Shaping an antibody against a LuxR-type helix-turn-helix domain

A tyrosine on one of the target's helices offers a binder both a broad aromatic ring and a hydrogen-bonding hydroxyl. It belongs to an HTH luxR-type domain-containing protein from Actinomycetes, and the binder is an antibody Fv.

Target: MRNRLVRVHRELSGSEASELRILAPTLTVREAEVLELAAIGATNLVIAAELGIGSETVKSYLGSAMRKLDASNRTAAVSAARSYGLISNR

Starting design: VH: EVQLLESGGGLEQPGGSLRLSCVVSGFTLSDESVNWVRQAPGKGLEWVAIIDGDEGLTYHADSVKGRFTISRDDSKNTLFLQMNNLRAEDTAVYYCTTKKDDDGSTLGSFWGQGTLVTVSS VL: DIVMTQSPLSLPVSPGEPASISCRSTQSLLDDDPNWLDWYLQKPGQSPQLLIYLASNRASGVPDRFSGSGSGTYFTLKISRVEAEDFGVYYCVQTLQEPYTFGQGTKLEIK

All structures and binding changes here come from computation, not experiment. Numbering runs sequentially along each chain, without an antibody numbering scheme. Each mutant is made from the running best and compared with it.

Q: Heavy-chain Thr106 rests against target Glu56. What does T106L do?

A: It is predicted to boost binding greatly and becomes the running best. Leucine keeps the contact and probably covers the glutamate's nonpolar stem better, although heavy-chain Asp102 loses its salt bridge to target Arg67.

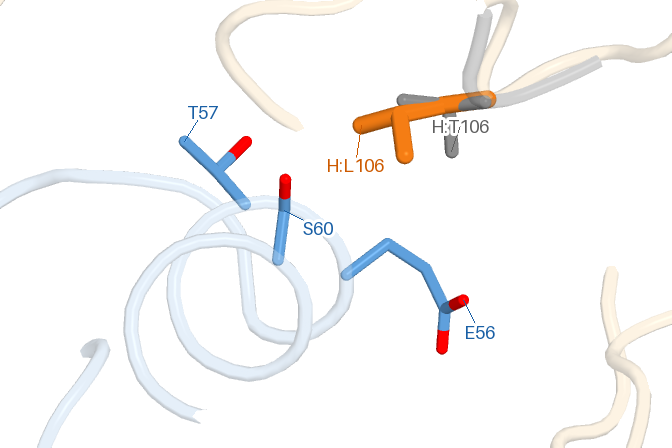
Heavy-chain T106L beside target Glu56, Thr57 and Ser60, with the old side chain gray, the new one orange and target residues blue. Here and below, any dashes link polar atoms that lie close in one sampled model; a bond that most other predictions lack is treated as absent in the text.

Q: Heavy-chain Tyr59 lies against target Ser55, and light-chain Tyr100 grazes target Glu56. How do heavy-chain Y59T and light-chain Y100V fare together?

A: The modelled interaction gets weaker. Neither smaller residue holds a steady target contact, though heavy-chain Leu106 now meets target Thr57. Lost reach may explain it, but either replacement could be responsible.

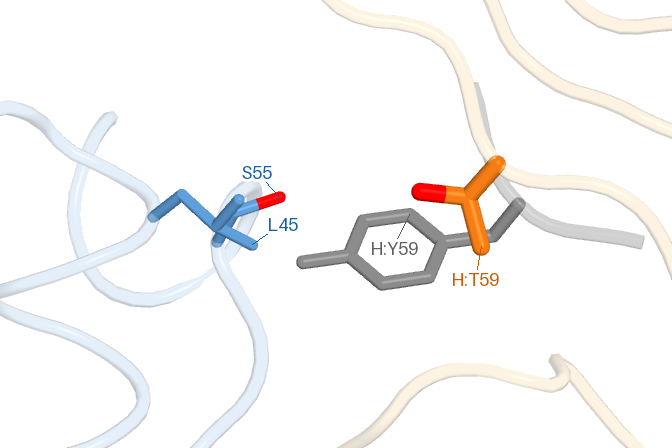
Heavy-chain Y59T with target Leu45 and Ser55.

Q: Heavy-chain Glu55 touches target Asn44 and hydrogen-bonds to its backbone, while light-chain Glu98 bonds to the backbone of target Ser55. What follows from heavy-chain E55K with light-chain E98D?

A: The pair is predicted to be very damaging. No reliable binding pose emerges. Lysine might repel nearby target Arg74, and aspartate might fall short of the backbone, but the effects cannot be separated.

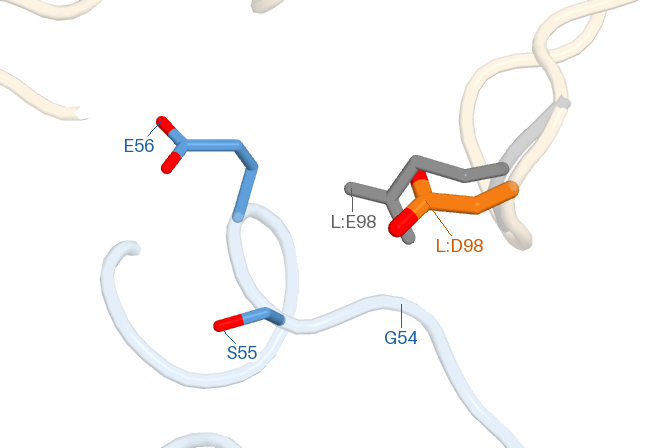
Light-chain E98D with target Gly54, Ser55 and Glu56.

Q: Light-chain Asp31 forms a salt bridge with target Arg30 and hydrogen-bonds to target Tyr61 through both side chain and backbone. What about D31E?

A: This mutant is a far poorer predicted binder, and its placement on the target is uncertain. The charge is unchanged, so the extra length probably disturbs a closely spaced polar network.

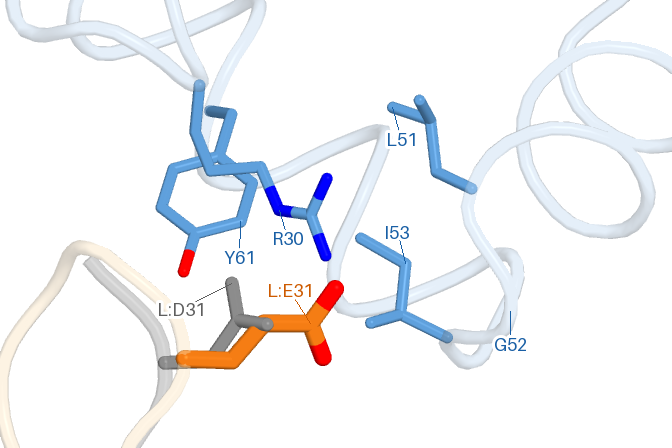
Light-chain D31E laid onto the earlier design's pose, with target Arg30, Ile53 and Tyr61.

Q: Heavy-chain Asp52 sits near the like charge of target Glu56. What happens with D52P?

A: It is expected to reduce affinity sharply. Proline only brushes target Thr57. Heavy-chain Glu55 loses its hold on target Asn44, and light-chain Glu98 its bond to target Ser55. Proline's constrained backbone may reshape the loop, outweighing any relief from repulsion.

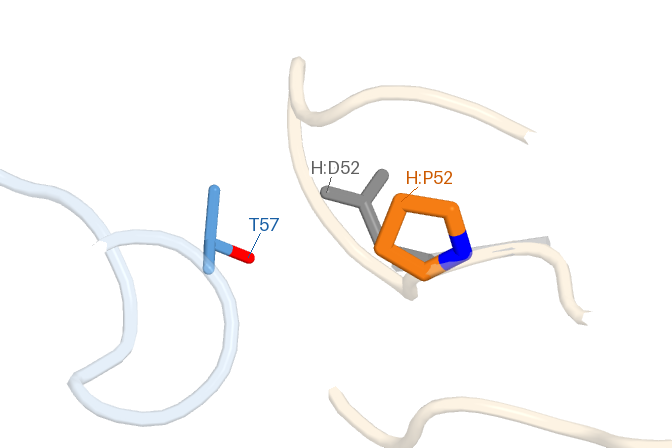
Heavy-chain D52P near target Thr57, with the old binder laid onto the new pose.

Q: Light-chain Asp31 engages target Arg30 and Tyr61. Light-chain Trp36 covers target Thr57, Ser60 and Tyr61, also hydrogen-bonding to that tyrosine. What do D31W and W36M do together?

A: They are predicted to diminish binding severely, leaving no trustworthy pose. Removing both an acid and a broad ring plausibly dismantles the grip around Tyr61, though each one's share is unknown.

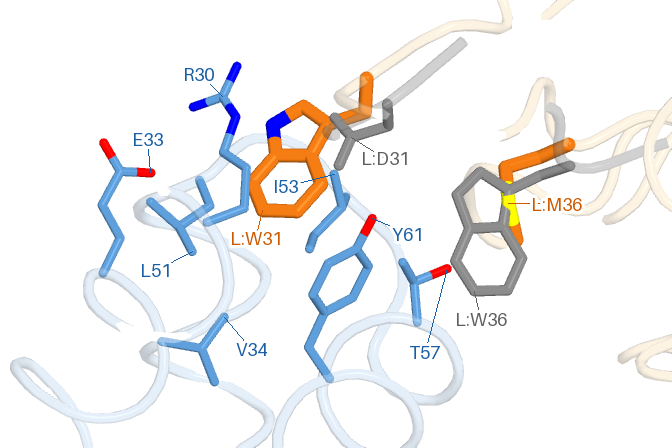
Light-chain D31W and W36M with target residues including Arg30, Thr57 and Tyr61.

Q: Light-chain Pro34 makes only glancing contact with target Tyr61. How does P34G fare?

A: The modelled interaction gets much weaker, and the complex cannot be placed with confidence. So faint a contact hardly explains this. Glycine may loosen the loop that presents light-chain Asp31 and Trp36.

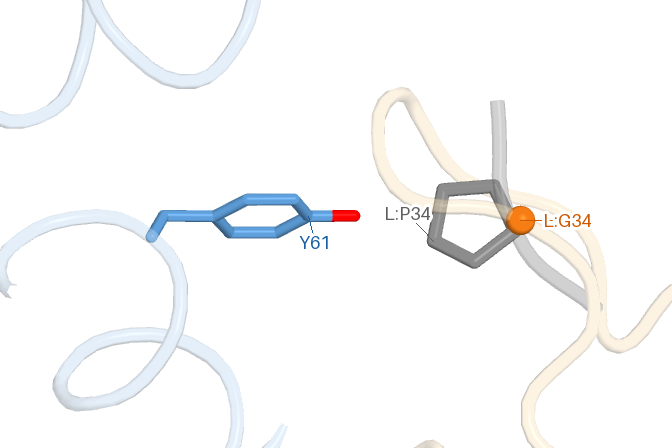
Light-chain P34G laid onto the earlier design's pose, beside target Tyr61.

Q: Heavy-chain Tyr59 leans on target Ser55. What does Y59Q do?

A: It is expected to enhance affinity and becomes the running best. Glutamine hydrogen-bonds to Ser55, although heavy-chain Glu55 loses its bond to the target Asn44 backbone. A long polar side chain seems to suit the serine, which the shorter threonine did not steadily reach.

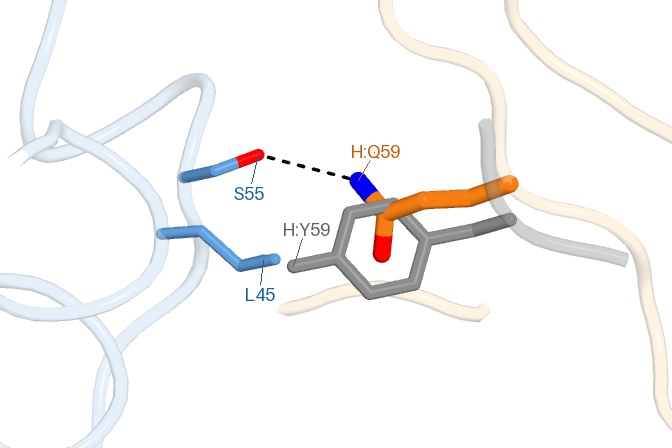
Heavy-chain Y59Q with target Leu45 and Ser55.

Q: Heavy-chain Ile50 presses against target Glu56, and light-chain Pro34 skims target Tyr61. What comes of heavy-chain I50L with light-chain P34H?

A: The combination is predicted to be advantageous, and both replacements join the running best. Leucine still meets Glu56, and histidine still only skims Tyr61. The contacts do not explain the gain, and neither replacement can be credited alone.

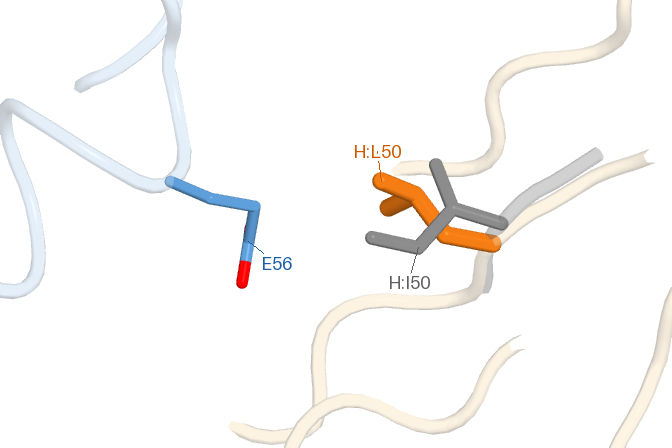
Heavy-chain I50L beside target Glu56.

Q: The backbone of heavy-chain Asp31 hydrogen-bonds to target Lys59. Light-chain Glu98 touches target Gly54 and bonds to the backbones of target Ser55 and Glu56, close to the latter's negative charge. How do heavy-chain D31E and light-chain E98K fare?

A: Together they are expected to reduce affinity greatly. No dependable pose is found. Lysine might seem a good partner for Glu56, but it cannot accept hydrogen bonds from backbone amides as glutamate can. That is a plausible cause, though the pairing leaves it unproven.

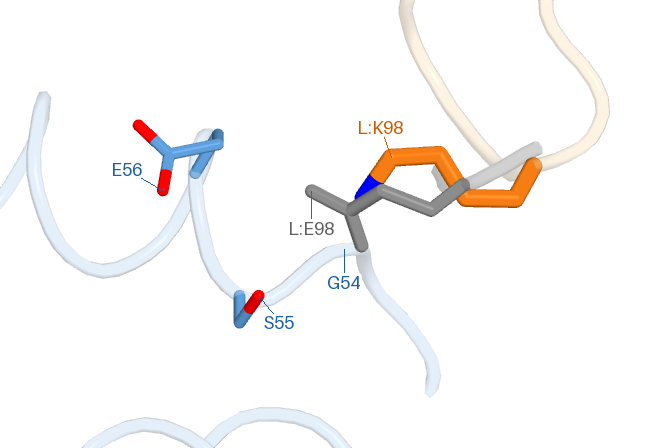
Light-chain E98K with target Gly54, Ser55 and Glu56.

Q: Light-chain Asp31 still bridges to target Arg30 and bonds to target Tyr61. What does D31E do with histidine now at light-chain position 34?

A: It is predicted to diminish binding steeply here too. Glutamate keeps the salt bridge and backbone bond and reaches target Ile53, but its side chain makes no hydrogen bond to Tyr61. Light-chain Trp36 also loses its bond to that tyrosine. Aspartate's length, as well as its charge, appears to matter.

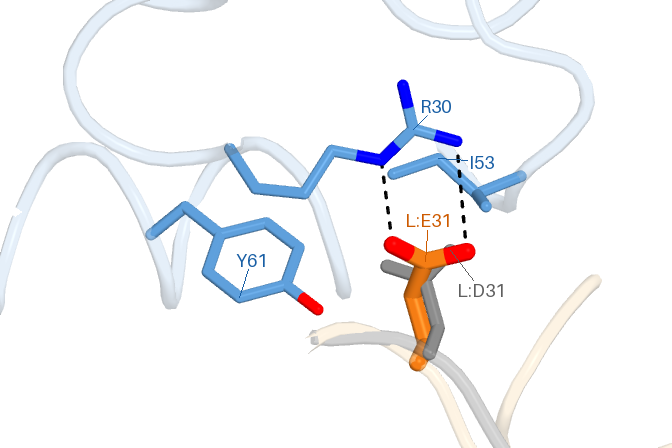
Light-chain D31E with target Arg30, Ile53 and Tyr61.

Q: Heavy-chain Asp54 is in faint contact with target Lys59. What is the effect of D54Q?

A: It is predicted to be tolerated, with no clear gain, so the running best stays. Glutamine hydrogen-bonds to target Asn44 and lies against Lys59, while light-chain Tyr100 settles against target Glu56. Giving up a negative charge near the lysine may offset these additions.

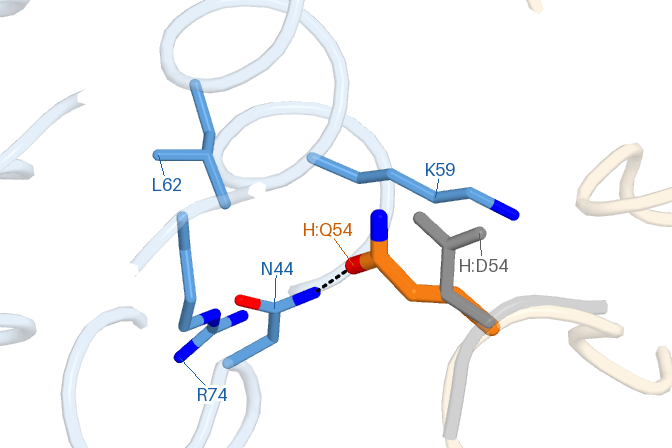
Heavy-chain D54Q with target Asn44, Lys59, Leu62 and Arg74.

Q: Heavy-chain Glu32 just reaches target Lys59. What does E32D do?

A: Predicted binding is about the same, and the replacement is not kept. Aspartate makes equally light contact, suggesting that length matters little at this edge.

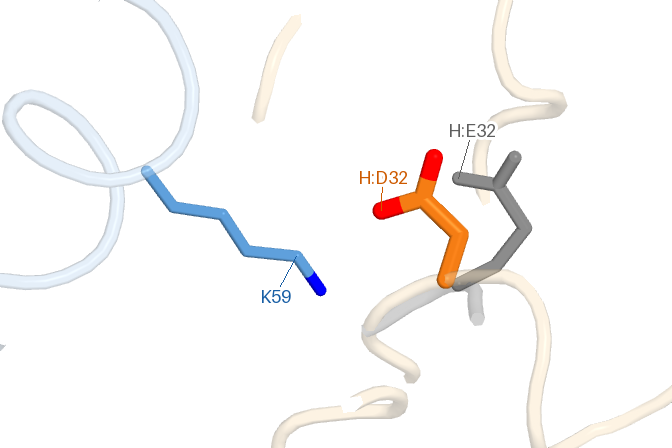
Heavy-chain E32D beside target Lys59.

Q: Heavy-chain Asp31 bonds to target Lys59 through its backbone. What about D31Q?

A: The modelled interaction hardly changes, and aspartate is retained. Glutamine makes the same backbone bond, which probably explains why the side chain's charge counts for little.

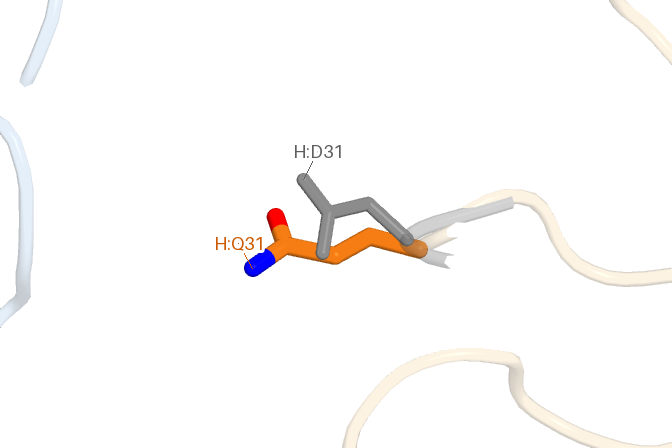
Heavy-chain D31Q, with no target residue close enough to be drawn.

Q: Light-chain Asp32 nestles among target Thr28, Arg30 and Tyr61, hydrogen-bonding to Thr28 and the Arg30 backbone. Light-chain His34 grazes Tyr61. How do D32P and H34Y fare together?

A: The mutant is a poorer predicted binder. The new tyrosine lies against target Tyr61, but proline keeps only a contact with Arg30, and light-chain Asp31 sits less snugly against Tyr61. The lost hydrogen bonds may outweigh the ring contact, although neither replacement is tested alone.

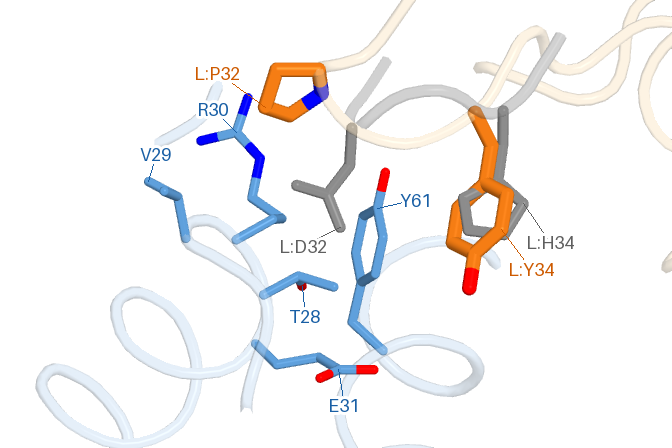
Light-chain D32P and H34Y with target residues including Thr28, Arg30 and Tyr61.

The overall best carries heavy-chain I50L, Y59Q and T106L with light-chain P34H. It is a far better predicted binder than the starting design, and its interface is modelled with confidence.

Final design: VH: EVQLLESGGGLEQPGGSLRLSCVVSGFTLSDESVNWVRQAPGKGLEWVALIDGDEGLTQHADSVKGRFTISRDDSKNTLFLQMNNLRAEDTAVYYCTTKKDDDGSLLGSFWGQGTLVTVSS VL: DIVMTQSPLSLPVSPGEPASISCRSTQSLLDDDHNWLDWYLQKPGQSPQLLIYLASNRASGVPDRFSGSGSGTYFTLKISRVEAEDFGVYYCVQTLQEPYTFGQGTKLEIK

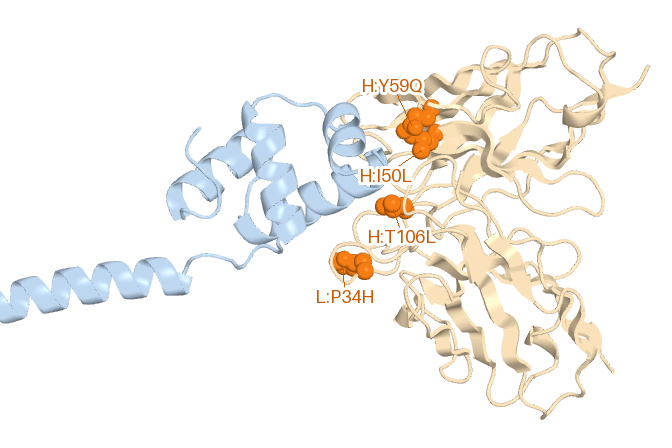
The final complex, with the target pale blue, the binder pale orange and side chains that differ from the start shown as orange spheres.

Around target Tyr61 and Arg30, the predictions favor a short acid at light-chain position 31, supported by light-chain Asp32 and the broad ring of Trp36. Along target Ile53 to Thr57, they favor keeping light-chain Glu98 for its bonds to the target backbone, alongside the backbone bonds of light-chain Thr95 and Leu96, which were never varied.

Target Glu56 appears to suit nonpolar cover, most clearly from heavy-chain Leu106, with Leu50 beside it. Target Ser55 suits a long polar partner such as heavy-chain Gln59. Heavy-chain Asp52 and Glu55 complete the modelled interface with salt bridges to target Lys59 and Arg74, while heavy-chain positions 31, 32 and 54 tolerate the modest single changes tried.

The predictions argue against lengthening light-chain Asp31, placing glycine at light-chain position 34 or placing proline at heavy-chain position 52. Less certainly, since these came in pairs, they discourage turning interface glutamates into lysines, shortening light-chain Glu98 and giving up light-chain Asp32 or Trp36.